# Substitutions in a minibinder against a UspA domain protein

The target was a UspA domain-containing protein from Nitrososphaeraceae.

Target sequence: MDEHNSNSVTVKRILVATDGSDSSIRAANFAIHLCKLEKADLVILHVLPDIKQGGVIGLRAKYGDLKMVSAFLQAKAHEAHKWIEPIQKNAKKNGVGSKIEILENDGTSIVGIITKYAQKNQIDLIIVGTRGLSKFKRLLVGSVSSAIISHSQCPVLLVK

Starting binder sequence: MTEEQREKNIHILEAVIEALRELFGDPNWSVFDDPNKVVIYIGDDDGDPLAELEFKNLEEEEE

Backbone model:
């Protein structure tokens, strides 16, 4: 039905970027709770690892190693679905509509991929975890999360 | 930043605070000198931050 009432201030779509770490799973659970409160939809996004063409796999792609590269990416996507699936199940349990986006890395930075996705898909808030720190530096210094903040046009929530 | 975006950012901050209150009780919040950043703690201010919400820019250029 509708919402064409005032809507100049609404939060309709929240993105959480996940990599399967404990902090990214905690961030996803917080995102679900926030989506429930805001009646927003959740995008659960993961970016697959980059397969550098000039590096380890580049020449192998020329000769049937395309099947090996494709199988590798499919296996990584399958693994990602396994740890994302509980997140989506939890979203459903809480009445939150969610969508899984597993994106291939196109050779650019993960930060750029996430921030471009958020801009193109009208994401109102990006949520990320702060795993993998040398902990003390992650909140205060530079990291992937800081780079997302610098490049993003929408707010970013960092969850410990 | 437009006025619409400023209102949206305030709404997001309030929603985040409410979600944290429901999950953790009543955490403390601090706003630093940077108006674009809110740091949220559990308990006293000398604990580790629970979360950090950061906005791109509150002000925009108006000429």
């Amino acid at each position: 039905m509708d919402e064409h009432n005032s809507n100049s201030v609404t939060v309709k779509r929240i993105l959480v970027a996940t990599d399967g770490s404990d902090s990214s799973i905690r961030a996803a659970n917080f995102a679900i709770h926030l989506c429930k409160l805001e009646k927003a939809d959740l995008v659960i996004l993961h970016v697959l690892p980059d397969i550098k063409q000039g590096g380890v796999i580049g020449l192998r792609a020329k000769y049937g190693d395309l099947k090996m590269v494709s199988a590798f990416l499919q296996a990584k996507a399958h693994e990602a679905h396994k740890w994302i699936e509980p997140i989506q199940k939890n979203a459903k349990k809480n009445g939150v509509g969610s969508k899984i986006e597993i994106l291939e890395n196109d050779g650019t930075s993960i930060v750029g991929i996430i921030t471009k996705y958020a801009q193109k898909n009208q994401i109102d808030l990006i949520i990320v975890g702060t795993r993998g720190l040398s902990k003390f530096k992650r909140l205060l210094v530079g990291s992937v999360s800081s780079a997302i903040i610098s490049h993003s046009q929408c707010p970013v929530l960092l969850v410990k | 930043m437009t006025e619409e975006q400023r209102e949206k950012n305030i709404h997001i901050l309030e929603a985040v605070i409410e979600a944290l209150r429901e999950l953790f009780g009543d955490p403390n919040w601090s706003v630093f000198d940077d108006p674009n950043k809110v740091v949220i703690y559990i308990g006293d201010d000398d604990g580790d931050p629970l979360a950090e919400l950061e906005f791109k820019n509150l002000e925009e250029e108006e000429e």

All structures and effects on binding described here were computed, and none has been tested by experiment.

## 1. Design with A15->T + E54->K

With A15->T + E54->K, the binder was about as likely to bind, by the model, as its parent, the starting design. In the binder's first helix, threonine kept alanine's contact with target E38, added a hydrogen bond to it and reached L37. In the third strand, lysine lost glutamate's packing against target I149 but preserved the backbone hydrogen bond to V156. Gains and losses may have canceled, and the parent was retained.

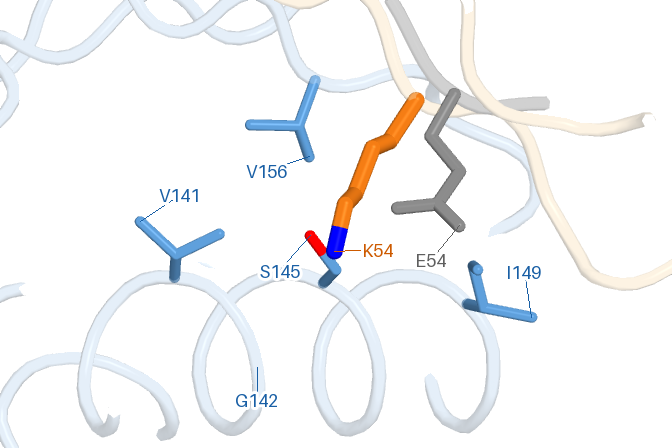
E54->K near target S145, I149 and V156, with the old side chain gray, the new one orange and target residues blue. Dashes in these pictures mark polar contacts in a single prediction; the text follows the consensus of the predictions, so the two can differ.

## 2. Design with E7->A + A51->K

The model rated E7->A + A51->K less likely to bind. It could not place this design reliably, leaving only the parent's contacts as evidence. There, binder E7 rested against target V9, while A51 in the third strand grazed target L157 and L158. A long, charged lysine may have fitted poorly beside those leucines, although shortening E7 could also have mattered. Neither substitution was kept.

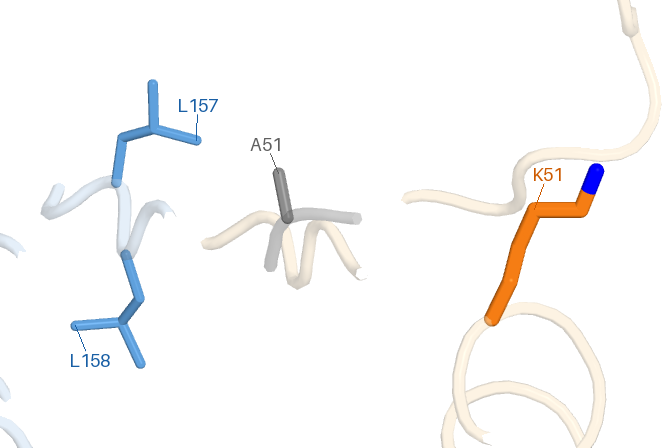
A51->K beside target L157 and L158, overlaid on the parent's pose.

## 3. Design with A19->V + F55->Q + K56->D

A19->V + F55->Q + K56->D lowered the predicted likelihood of binding and was set aside. No dependable complex emerged. In the parent, binder A19 touched target F30, F55 lay against P155, and K56 hydrogen-bonded to the backbone of S150. Glutamine offers proline a less hydrophobic partner, and aspartate cannot donate a hydrogen bond as lysine does. Either could have obscured any effect of the valine.

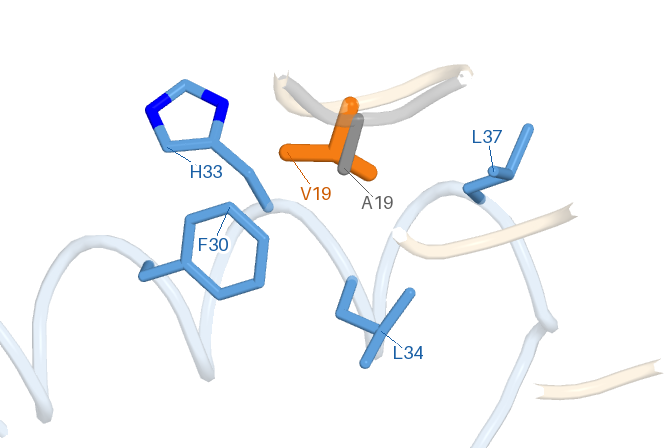
A19->V with target F30, H33, L34 and L37.

## 4. Design with A19->M + K56->T

The predicted chance of binding was essentially unchanged by A19->M + K56->T. Where binder A19 had reached only target F30, methionine also spread over H33, L34 and L37. Threonine at binder position 56 hydrogen-bonded to the target backbone at S152 in place of S150. Position 19 evidently had room for a larger hydrophobic group, but the pair brought no net benefit and the parent stood.

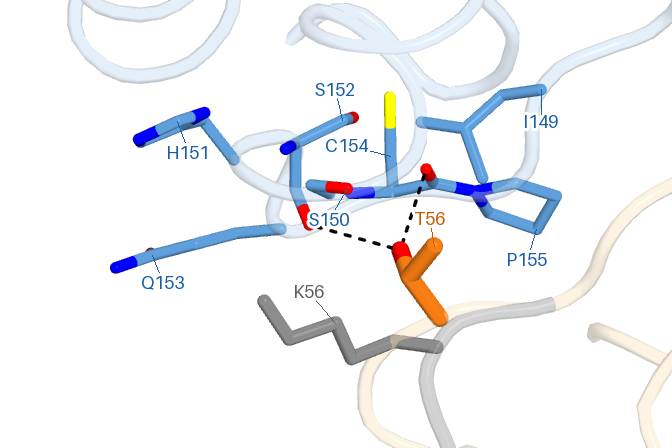
K56->T beside the target segment from I149 to P155.

## 5. Design with E4->L + I12->R

E4->L + I12->R gave a design that was less likely to bind, by the model, and it was dropped. Its position on the target was uncertain. Binder E4 had contacted target S8, while I12, further along the helix, had nestled among V11, L125 and P155. Introducing arginine's charge into that hydrophobic cluster was the more plausible cause.

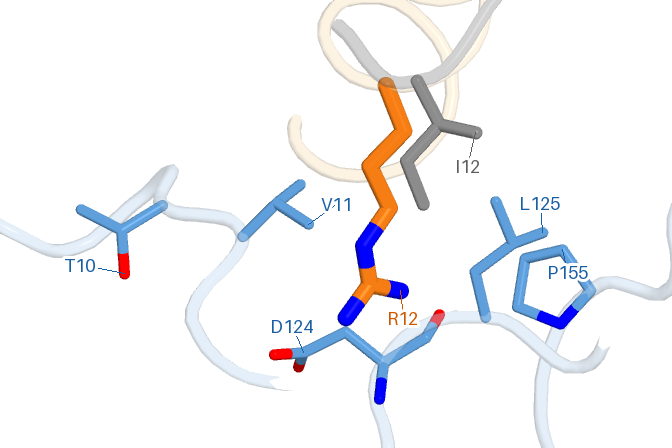
I12->R near target V11, L125 and P155, overlaid on the parent's pose.

## 6. Design with V16->I + K56->T

Binding was judged less likely after V16->I + K56->T, so the parent remained. Binder V16 had packed against target L157, and K56 had bonded to the S150 backbone; the new contacts could not be established. Because design 4 had accommodated the same threonine, suspicion fell on isoleucine, whose extra carbon may have crowded the helix against the target.

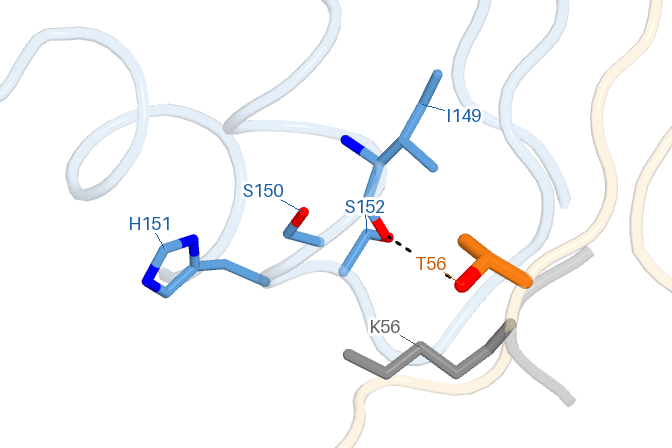
K56->T near target I149, S150, H151 and S152.

## 7. Design with V16->K + E54->V

V16->K + E54->V left the binder far less likely to bind in the model, and was discarded. No reliable arrangement was found. Lysine put a charge where binder V16 had met the hydrophobic target residue L157, a probable mismatch. Valine usually suits strands and could in principle have kept binder E54's backbone bond to target V156, but its effect was not tested separately.

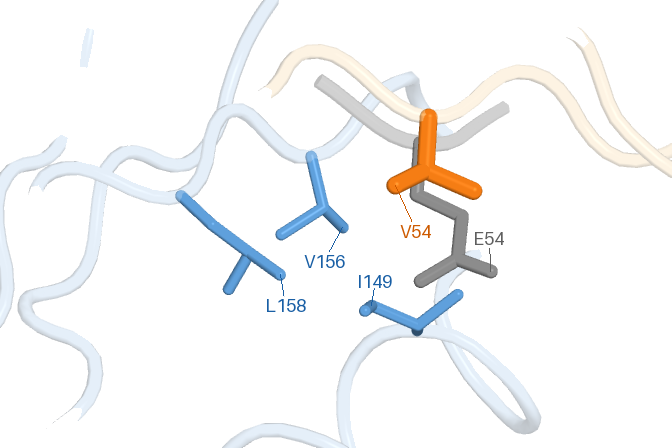
E54->V with target I149, V156 and L158.

## 8. Design with E4->S + E54->P

For E4->S + E54->P, the model indicated a lower likelihood of binding and no trustworthy placement. Binder E4 had touched target S8, while E54 had packed on I149 and paired through its backbone with V156. Proline lacks an amide hydrogen and distorts regular strands, so it probably disturbed that pairing. The pair was not adopted.

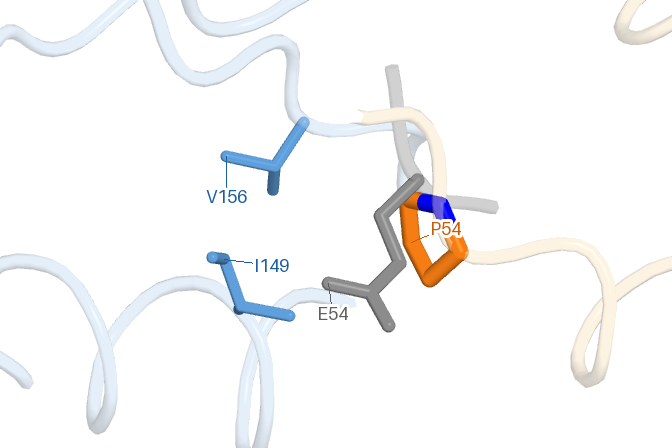
E54->P beside target I149 and V156.

## 9. Design with A51->D + E52->D

The design carrying A51->D + E52->D was predicted to be less likely to bind and went no further. Its docking was unresolved. In the parent, binder A51 brushed target L157 and L158, and E52 both packed on L158 and hydrogen-bonded to its backbone. Aspartate favors strands poorly and holds its charge near the main chain, so adjacent aspartates may have unsettled this leucine-facing segment.

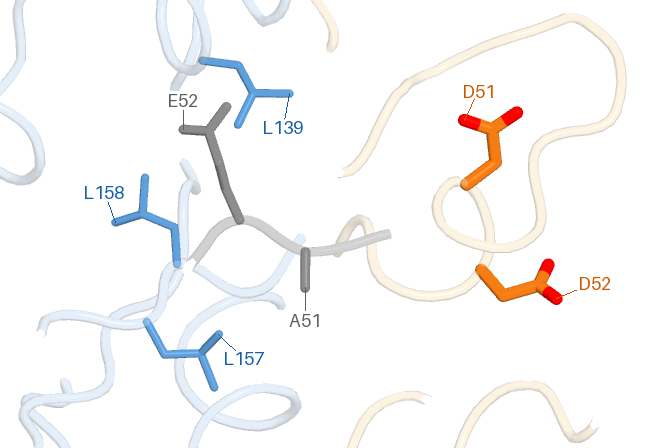
A51->D + E52->D near target L139, L157 and L158, overlaid on the parent's pose.

## 10. Design with E52->D + L53->Y

E52->D + L53->Y made binding less likely, by the model, and the parent was kept. The complex could not be modeled with confidence. Aspartate shortened the binder side chain that had lain against target L158, while tyrosine put a bulky, polar-tipped ring where leucine had met L157. Both designs containing D52 had now declined, although neither isolated it.

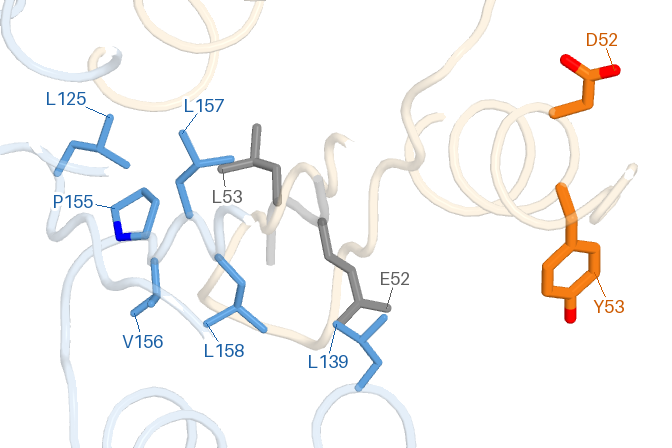
E52->D + L53->Y near target L125, L157 and L158, overlaid on the parent's pose.

## 11. Design with E7->D + I12->A

With E7->D + I12->A, the computed likelihood of binding fell sharply, and both substitutions were rejected. No convincing binding position remained. Aspartate shortened the binder residue facing target V9, and alanine removed most of the side chain that had fitted among V11, L125 and P155. Together with design 5, this suggested that binder position 12 needed hydrophobic bulk.

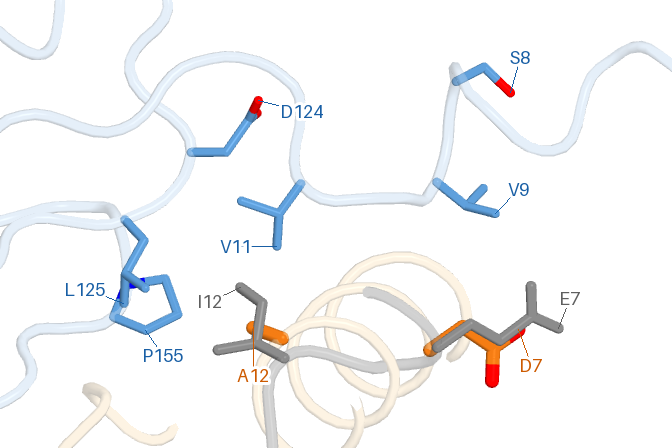
E7->D + I12->A with target V9, V11, L125 and P155.

## 12. Design with E7->V + V16->F + L20->Y + K56->T

The model found E7->V + V16->F + L20->Y + K56->T much less likely to bind, and none was retained. The design could not be positioned reliably. In the parent, these binder residues had contacted target V9, L157, F30 and S150, respectively. Aromatic rings on successive helical turns, at 16 and 20, may have been too large for the interface, though the combined change left the cause open.

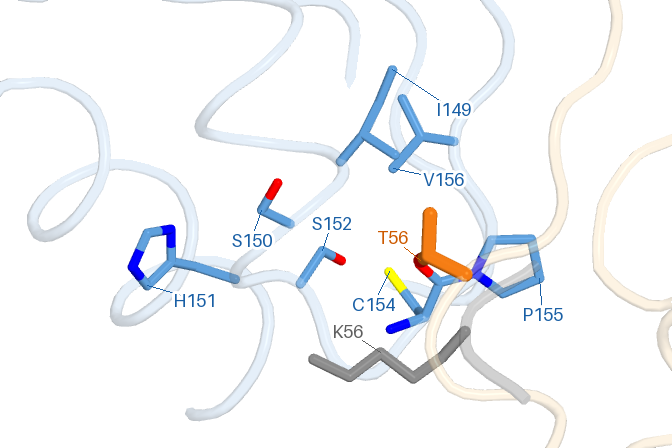
K56->T near target S150, S152 and P155.

## 13. Design with A19->V + F24->Y

A19->V + F24->Y produced a design far more likely to bind, by the model, and it became the parent. Valine extended binder position 19 from target F30 to H33 and L34, whereas position 24 made no persistent target contact before or after. Binder V16 also gained F30 and E18 gained L37, while I12 lost P155 and E22 lost H33.

Compact hydrophobic packing against the target helix was a plausible explanation. However, valine had not rescued design 3, and methionine had reached these residues without net benefit in design 4, so tyrosine may have contributed indirectly.

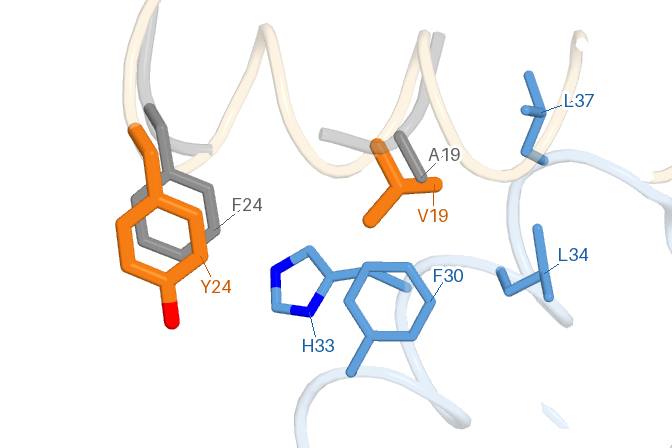
A19->V + F24->Y with target F30, H33, L34 and L37.

## 14. Design with E22->I + L50->Y + F55->L

Compared with the new parent, E22->I + L50->Y + F55->L was less likely to bind in the model and was not carried forward. Binder position 22 had no lasting target contact as either residue. Tyrosine kept the strand's backbone bond to target K160 and added packing on V159, while leucine, like phenylalanine, touched P155. These contacts did not explain the decline.

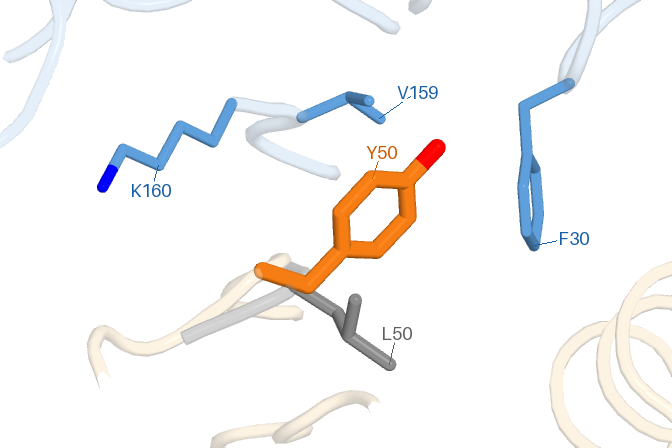
L50->Y near target F30, V159 and K160.

## 15. Design with L20->A + P49->I + E54->S

L20->A + P49->I + E54->S raised the predicted likelihood of binding, and all were carried forward. Alanine still touched target F30, which binder Y24 now reached as well, perhaps using the freed space. Isoleucine, like the loop proline before it, only grazed target K160. Serine kept the I149 contact and V156 backbone bond but lost glutamate's hydrogen bond to target S145, which binder K37 took up. Binder E22 also regained its bond to target H33, while V16 lost L157. No single substitution could be credited.

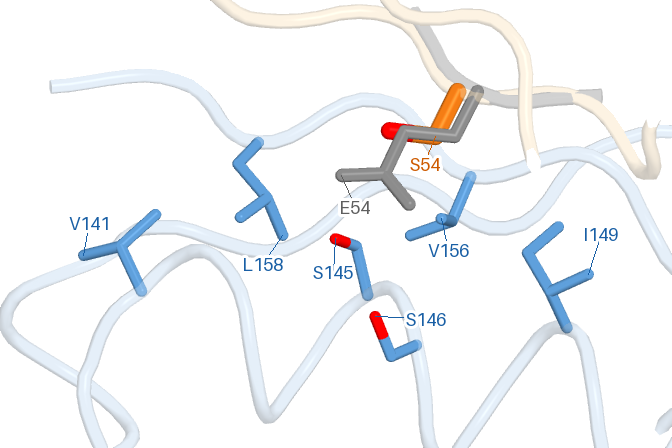
E54->S with target S145, I149 and V156.

## 16. Design with K8->L + H11->R + E18->R + D45->Q

After K8->L + H11->R + E18->R + D45->Q, binding was more likely, by the model, and this design replaced the parent. Leucine gave up lysine's salt bridge to target D124 but still packed there and on V9, and added V11. Binder R11 turned histidine's hydrogen bond with target E38 into a salt bridge. R18 lay against target L37 as glutamate had, and position 45 stayed without steady contact. Binder I12 traded V11 for P155, and K37 lost its bond to S145. Hydrophobic coverage at 8 and charge pairing at 11 may both have helped.

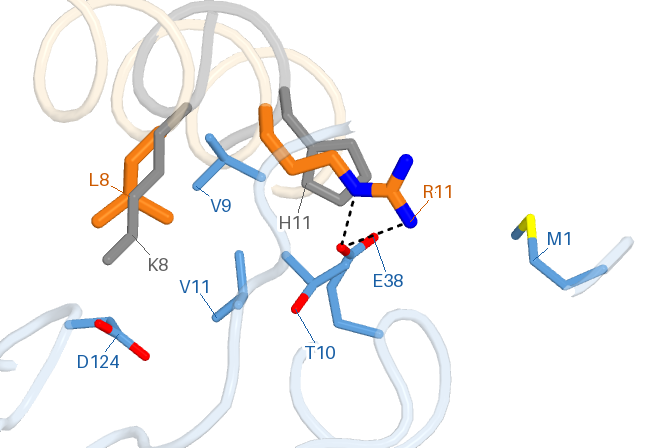
K8->L + H11->R with target V9, V11, E38 and D124.

## 17. Design with G43->L + F55->M

The model judged G43->L + F55->M more likely to bind, making it the next parent. Position 43, in the binder's second strand, made no sustained target contact in either form. Methionine took over phenylalanine's packing on target P155, and binder I12 lost that contact. The interface offered no clear explanation; replacing glycine may have steadied the binder's sheet, or flexible methionine may have fitted the proline better.

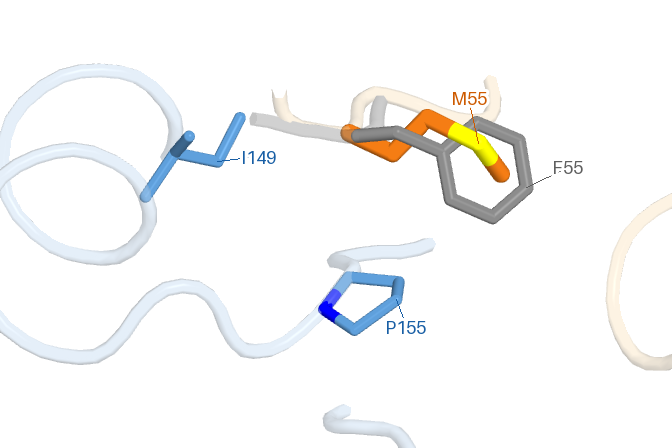
F55->M beside target I149 and P155.

## 18. Design with Q5->E + L13->M + E52->Q

Q5->E + L13->M + E52->Q left the design about as likely to bind, by the model, and the parent was retained. Binder position 5 only skimmed target Q153 and lost a faint contact with P155, while position 13 had no steady contact either way. Glutamine preserved both glutamate's packing on target L158 and the backbone bond. Set against the aspartate designs, this suggested that length mattered more than charge at binder position 52.

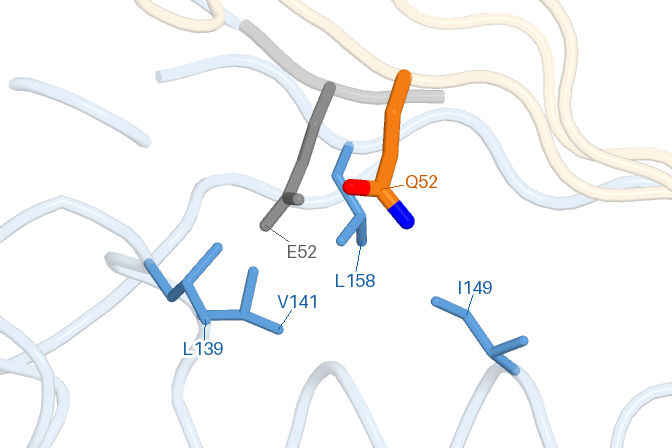
E52->Q with target L139, V141, I149 and L158.

## The resulting binder

Design 17 was the best overall, combining the substitutions from designs 13, 15, 16 and 17. By the model, it was far more likely to bind than the starting design, and its interface was predicted with confidence.

Final binder sequence: MTEEQRELNIRILEAVIRVARELYGDPNWSVFDDPNKVVIYILDQDGDILAELSMKNLEEEEE

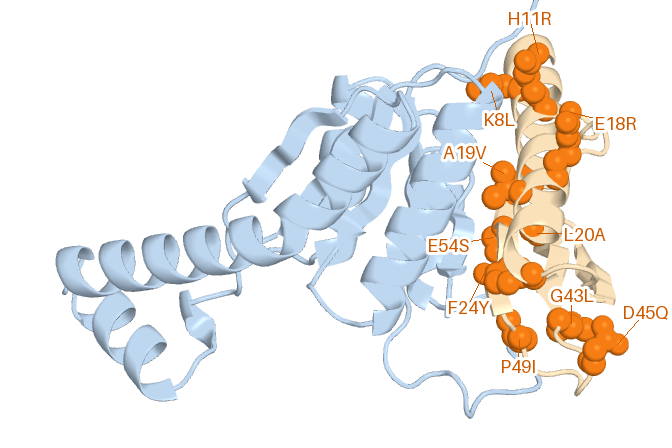
The final complex, with the target pale blue, the binder pale orange and side chains that differ from the start as orange spheres.

## What the target favored

The predictions favored a helix with a closely fitted hydrophobic face. Binder L8 and I12 covered the patch around target V9, V11 and L125, while V16, V19, A20, L23 and Y24 gathered around F30, with some also reaching H33 or L34. The best combination had medium aliphatic residues at 8 and 12, compact valines at 16 and 19, and a small residue at 20. Along the edge, binder R11 paired with target E38, and E22 hydrogen-bonded to H33.

They also favored a regular strand, with binder positions 50, 52 and 54 bonded through the backbone to target K160, L158 and V156. That strand carried alanine at 51, glutamate or glutamine at 52, leucine at 53 against L157, serine at 54 and methionine at 55 against P155.

The predictions argued against charge at binder positions 12, 16 and 51, shrinking 12, enlarging 16, bulky rings at 20 or 53, aspartate at 52 and proline at 54. Because every substitution was made alongside others, these preferences remained inferences from combinations.